# Editing a minibinder against a PIN domain-containing protein

Target, a PIN domain-containing protein from Pseudomonadota: MPVLAPVQVLVDSLARNHIISDMKPVRVVLDTNVLVAASRSRRGASFTLLHALRERRYVALGSVPLLLEYEAVLKRPEHLSVGQRTEAMTDAFLDALCLLMEPVHLHFLWRPQTRDPADEMVLETALNGRADALVTLNTADFGAAERFRLTVLTPGAFLRRLEEHS

Starting binder: MDELEEVLEWVRELLSRGFDFSDDAALFRKETDDFDADIAIRKRVLGDEVQFRVFIFLDGNRPSAMSVIIRRKKR

All structures and binding outcomes here are computed by a model, and none has been measured.

## The binder's third strand and its neighbours

Problem: In the starting binder, Phe55 rests on target Val64, Leu67 and Leu68, while Asp59 only grazes target His105. What do the edits F55Y and D59F do?

Solution: Predicted binding is stronger, and this variant becomes the template. Tyr55 keeps both leucines, reaches target Cys98 and hydrogen-bonds to target Glu71. Phe59 lies against target Pro103, Val104 and His105. The new hydroxyl and the extra buried surface could both contribute.

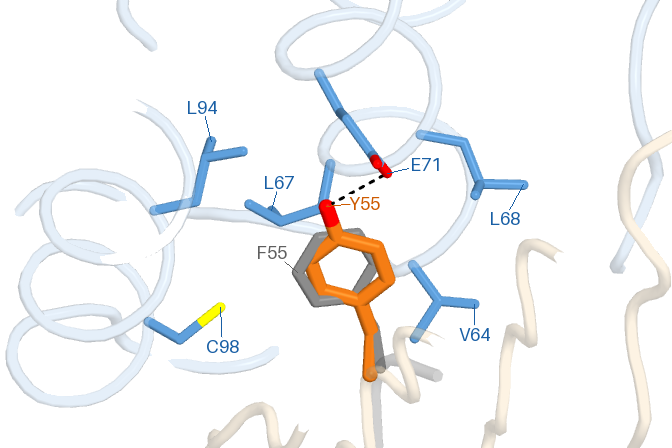
F55Y among target Val64, Leu67, Leu68, Glu71 and Cys98, with the old side chain gray, the new one orange and target residues blue. Throughout, dashed lines are the polar contacts of just the one model drawn; the text follows the consensus of the predictions, so the two can differ.

Problem: Binder Asp38 touches target Val64 and Leu109, Arg42 pairs with target Glu71, Phe57 covers target Gly62 to Val64, Leu67 and Pro103, and Met66 makes little contact. How does a variant with D38A, R42K, F57W and M66A fare?

Solution: It ranks far worse, so the template stays. The binder shifts, and Lys42 touches Glu71 without a salt bridge. Trp57 adds target Cys98 and Met101, but its larger ring may be wedging the surfaces out of register.

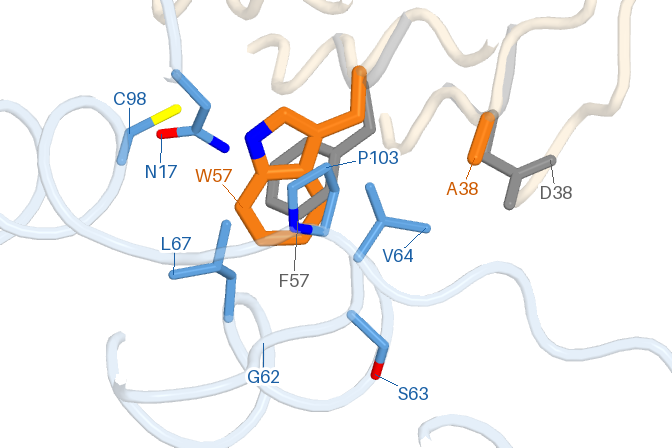
F57W and D38A near target Gly62, Ser63, Val64, Leu67 and Pro103, with the old binder laid onto the new pose.

Problem: Binder Asp24 pairs with target Arg111, Arg29 hydrogen-bonds to target His105 and the Leu106 backbone, Phe59 covers target Pro103 to His105, and Ala65 skims target Cys98. What follows from D24N, R29Y, F59H and A65V?

Solution: The combination is predicted to be harmful and is dropped. Asn24 loses the salt bridge, and Tyr29 trades hydrogen bonds for packing on His105. His59 keeps the same neighbours with a more polar ring, which may suit them less. Val65 presses on target Cys98, Met101 and Pro103, possibly crowding them.

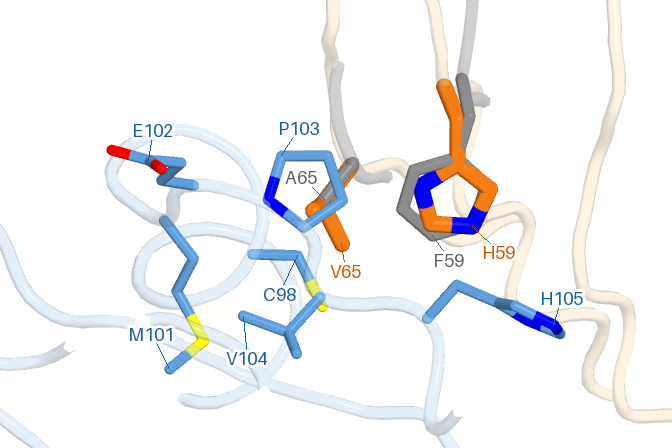
F59H and A65V beside target Cys98, Met101, Pro103, Val104 and His105.

## The second strand and the target's helices

Problem: Binder Asp36 leans on target His105, and Ala40 on target Val64 and Leu68. What happens with D36S and A40G?

Solution: The pair is predicted to be harmless, ranking about level with the template, which is kept. Both smaller residues nearly lose contact. Meanwhile binder Asp38 gains a hydrogen bond to His105 and Tyr55 reaches Val64, which may compensate.

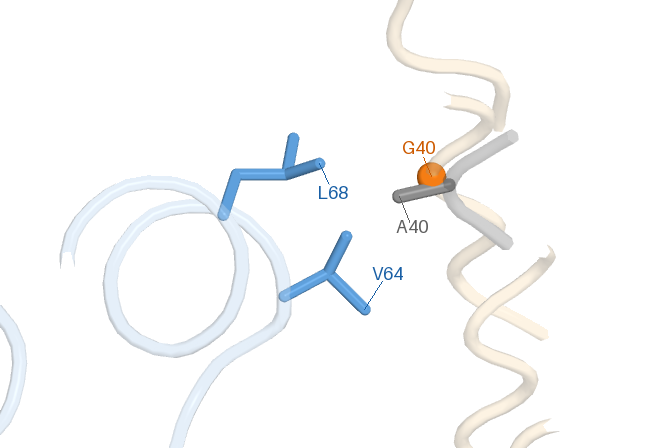
A40G next to target Val64 and Leu68.

Problem: Binder Arg29 bonds to target His105 and Leu106. Asp38 and Ala40 touch target Val64, which Ile39 only brushes. How do R29Y, D38E, I39V and A40I change things?

Solution: Predicted binding is much weaker, and the variant is discarded. The binder settles differently. Tyr29 rests on His105, Glu38 hydrogen-bonds to it, and Val39 has no lasting contact. Ile40 still meets target Val64 and Leu68, but its branched side chain may need more room than they leave.

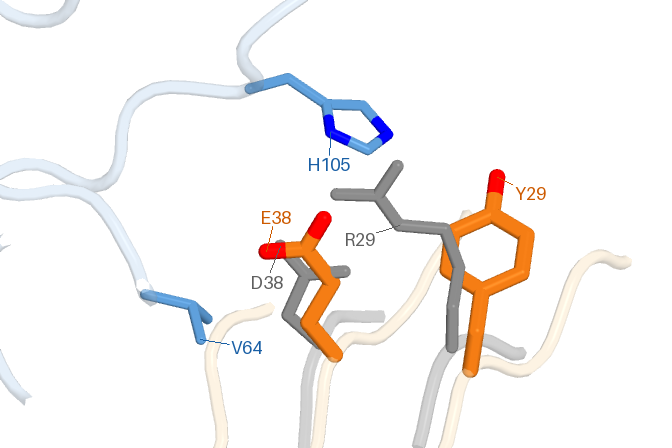
D38E and R29Y by target Val64 and His105, with the old binder superimposed on the new pose.

Problem: Binder Arg42 forms a salt bridge with target Glu71 and a hydrogen bond to the target's Leu68 backbone. Binder Ser67 hydrogen-bonds to target Asp95. What is the effect of R42D and S67H?

Solution: This variant ranks worse and is not kept. His67 retains the Asp95 bond and adds packing on target Asp91, Leu94 and Cys98, but Asp42 loses steady contact. Replacing Glu71's positive partner with a negative one is a plausible cause, though the histidine's bulk may also matter.

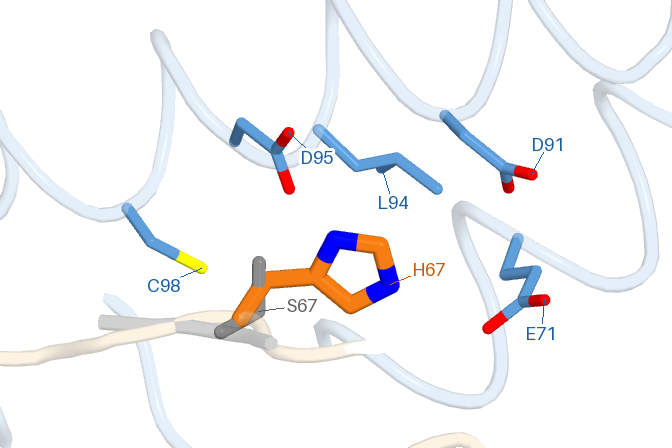
S67H among target Asp91, Leu94, Asp95 and Cys98.

## The first and third strands

Problem: Binder Ala25 touches target Leu68, Arg29 bonds to target His105 and Leu106, Arg53 pairs with target Asp91 and Asp95, and Tyr55 spans target Leu67, Leu68, Glu71 and Cys98. Where do A25S, R29K, R53K and Y55K lead?

Solution: They lead to far weaker predicted binding, and the template stands. Ser25 hardly reaches Leu68, Lys29 keeps only the Leu106 bond, and Lys53 pairs only with Asp91. Lys55 finds Asp95 but otherwise touches just Leu67. A new salt bridge probably cannot repay the lost aromatic packing and hydrogen bonds.

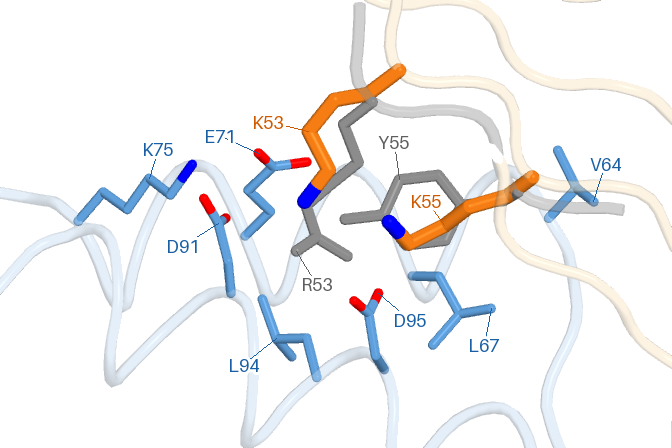
Y55K and R53K near target Leu67, Glu71, Asp91 and Asp95.

Problem: Binder Phe19 has no steady target contact, Asp24 pairs with target Arg111, Arg29 bonds to target His105 and Leu106, and Ala40 touches target Val64 and Leu68. How does a variant with F19L, D24N, R29Y and A40G rank?

Solution: It ranks about the same, and the template is unchanged. Leu19 and Asn24 make no stable contact, Gly40 makes little, and Tyr29 rests on His105, to which binder Asp38 now hydrogen-bonds. This suggests that the earlier losses involving D24N or R29Y owe more to their accompanying edits.

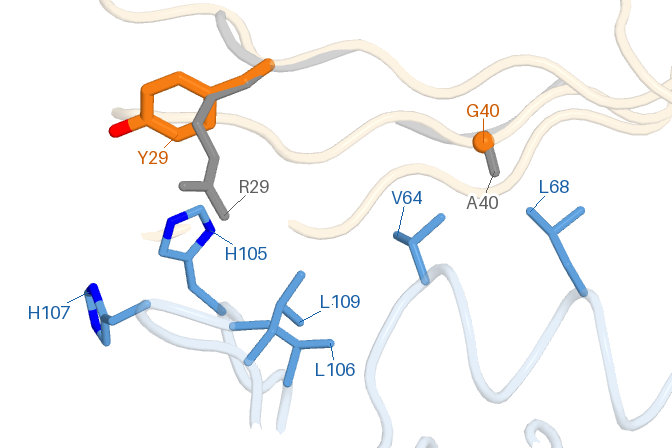
R29Y and A40G with target Val64, Leu68, His105 and Leu106.

Problem: Binder Leu27 nestles against target Leu68, Leu109, Trp110 and Arg111, and binder Asp36 touches target His105. What comes of L27W and D36H?

Solution: The edits are predicted to be very harmful and are left behind. Trp27 leaves those partners for target Val64 and Pro65, while His36 loses contact. Since serine is tolerated at 36 with little contact, a poor fit of the bulky tryptophan seems the likelier cause.

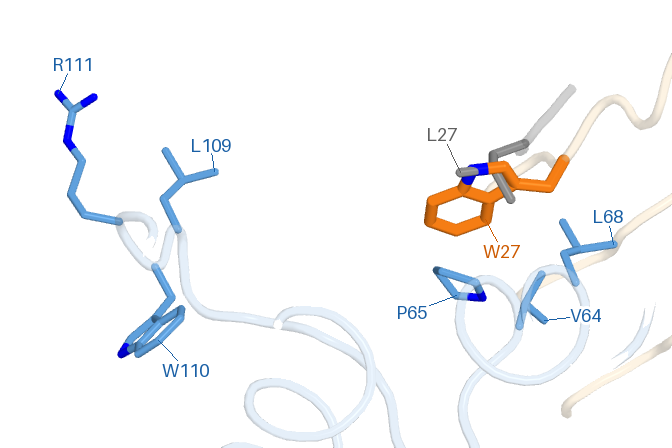
L27W amid target Val64, Pro65, Leu68, Leu109, Trp110 and Arg111.

Problem: Binder Arg53 forms salt bridges with target Asp91 and Asp95, and binder Phe59 covers target Pro103 to His105. What do R53Y and F59Q do together?

Solution: The variant ranks far worse and is set aside. The model cannot place it reliably, so its contacts are unknown. Losing a positive charge at the acidic patch and an aromatic ring at the loop may remove two supports at once.

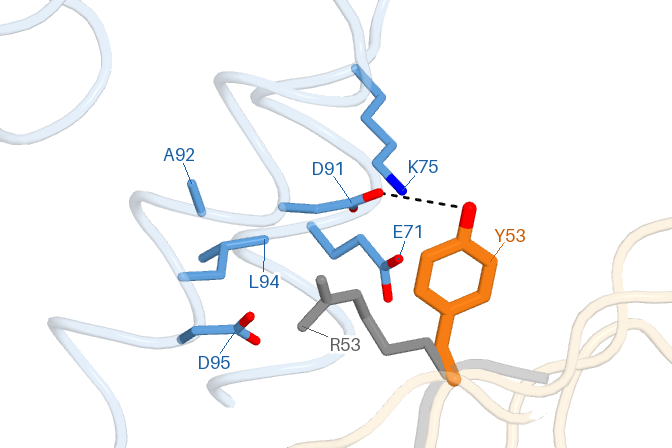
R53Y near target Glu71, Lys75, Asp91 and Asp95.

## The third and fourth strands around target Cys98

Problem: Binder Phe57 covers target Gly62 to Val64, Leu67 and Pro103, while Ala65 skims target Cys98, Leu99 and Met101. What results from F57W and A65Y?

Solution: Predicted binding is much weaker, so neither edit is kept. Trp57 adds Cys98 and Met101, and Tyr65 touches Cys98 and hydrogen-bonds to target Asp95. Binder Tyr55, however, loses Cys98. The two larger rings may be competing for limited space.

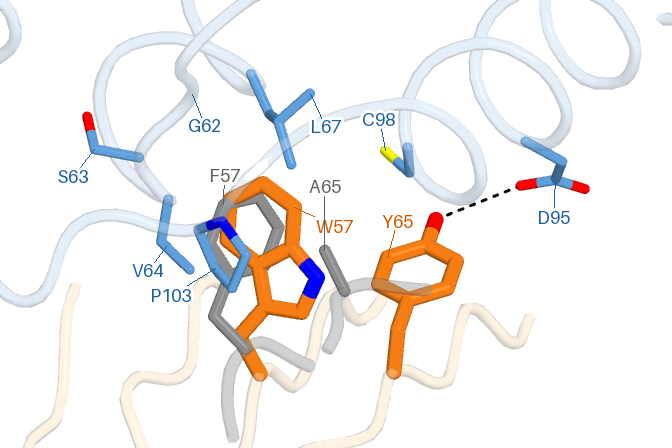
F57W and A65Y around target Val64, Leu67, Asp95, Cys98 and Pro103.

Problem: Binder Ala25 and Leu27 touch target Leu68, with Leu27 also reaching target Leu109 to Arg111. Phe28 grazes target Leu109, and Ala65 target Cys98. How do A25S, L27Q, F28L and A65K fare?

Solution: They rank worse, and the template remains. Ser25 keeps Leu68, Gln27 touches only target Pro65 and Leu68, and Leu28 loses contact. Lys65 hydrogen-bonds to the target backbone at Leu99 and Met101, but binder Tyr55 packs less fully. Lost nonpolar contact may outweigh the new bonds.

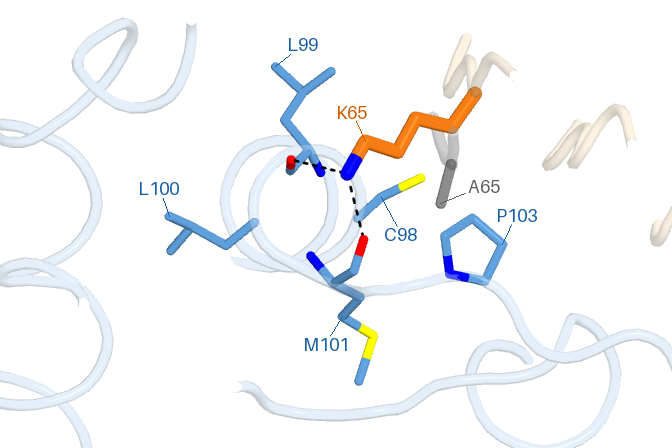
A65K beside target Cys98, Leu99, Met101 and Pro103.

Problem: Binder Ser22 and Val68 have no steady target partners, Met66 brushes target Cys98 and Leu99, and Ser67 hydrogen-bonds to target Asp95. What is the effect of S22E, M66R, S67A and V68R?

Solution: The set is predicted to be helpful, and this variant becomes the template. Arg66 packs against Leu99, Ala67 rests on Asp95 without the hydrogen bond, and Glu22 and Arg68 make no lasting contact. The contacts explain little of the gain. Added positive charge near the target's acidic helix may help, but no edit is tested alone.

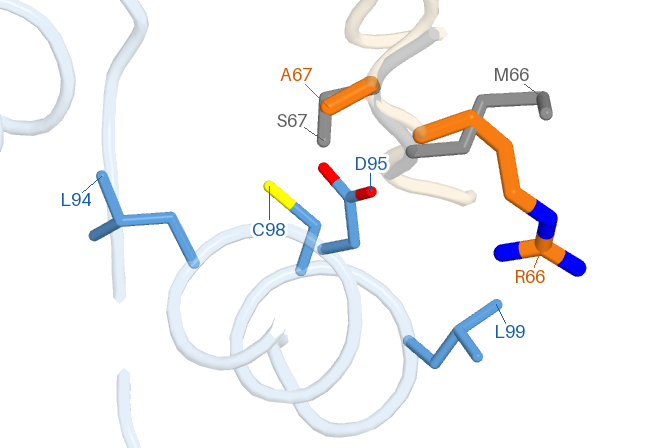
S67A and M66R along target Leu94, Asp95, Cys98 and Leu99.

Problem: Binder Tyr55 touches target Leu67, Leu68 and Cys98 and hydrogen-bonds to target Glu71, while binder Arg66 lies on target Leu99. What happens with Y55M and R66M?

Solution: Predicted binding is far weaker, and the template holds. Met55 keeps only the two leucines, and Met66 scarcely reaches Cys98. Earlier templates also carry Met66, so losing the tyrosine's ring and hydroxyl probably accounts for much of the drop.

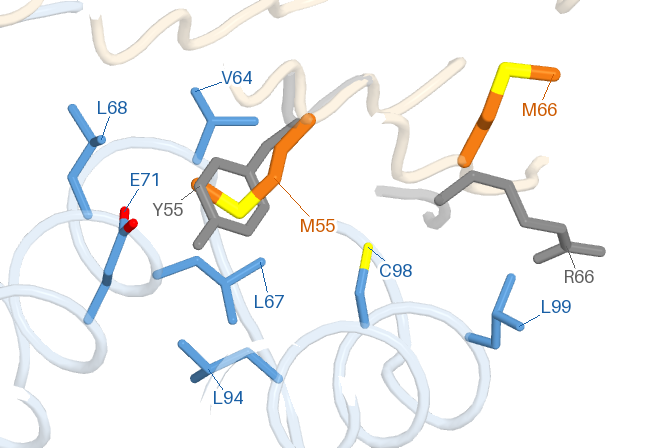
Y55M and R66M with target Leu67, Leu68, Glu71, Cys98 and Leu99.

Problem: Binder Ala25 touches target Leu68, Ala40 target Val64 and Leu68, and Ala65 target Cys98, while Tyr55 hydrogen-bonds to target Glu71. What follows from A25S, A40R, Y55F and A65F?

Solution: This variant ranks far worse and is not adopted. No trustworthy binding arrangement emerges. Phe55 cannot make the Glu71 bond, but the starting binder docks with it, so crowding by Arg40 or Phe65 is a reasonable suspicion.

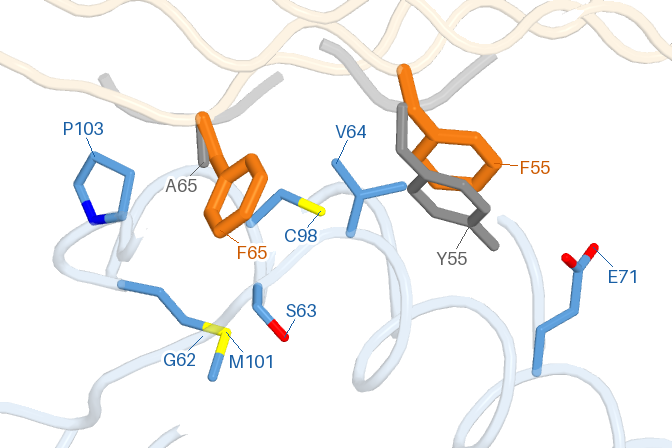
Y55F and A65F near target Val64, Glu71, Cys98, Met101 and Pro103.

## The interface as a whole

The best design carries F55Y, D59F, S22E, M66R, S67A and V68R. It ranks far better than the start, and its interface is predicted with confidence.

Final binder: MDELEEVLEWVRELLSRGFDFEDDAALFRKETDDFDADIAIRKRVLGDEVQFRVYIFLFGNRPSARARIIRRKKR

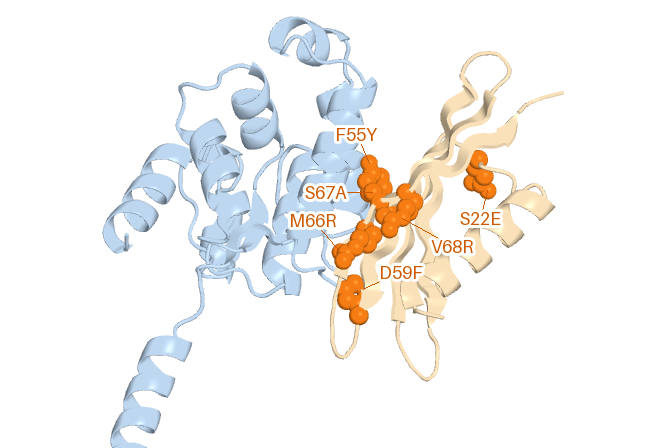
The final complex, with the target pale blue, the binder pale orange and side chains that differ from the start as orange spheres.

Because every variant combines edits, preferences at single positions are inferences. The predictions favor an aromatic centre on the binder: Tyr55 over target Leu67 and Leu68 with a hydrogen bond to Glu71, Phe57 over target Val64 and Pro103, and Phe59 on the target loop from Pro103 to His105. Binder Leu27 adds a medium-sized nonpolar side chain beside target Leu68.

Around that centre, they favor binder arginines at 42, facing target Glu71, and at 53, facing target Asp91 and Asp95. Binder Arg66 and Ala67 suit the target helix from Asp95 to Leu99, at least as a set with Glu22 and Arg68. Binder positions 24, 29 and 36 tolerate some change.

The predictions also favor keeping binder positions 40 and 65 small. They disfavor tryptophan at 27 or 57, a flexible chain at 55, and replacing either Arg42 or Arg53. On this target, a larger side chain that touches more residues often comes with weaker predicted binding.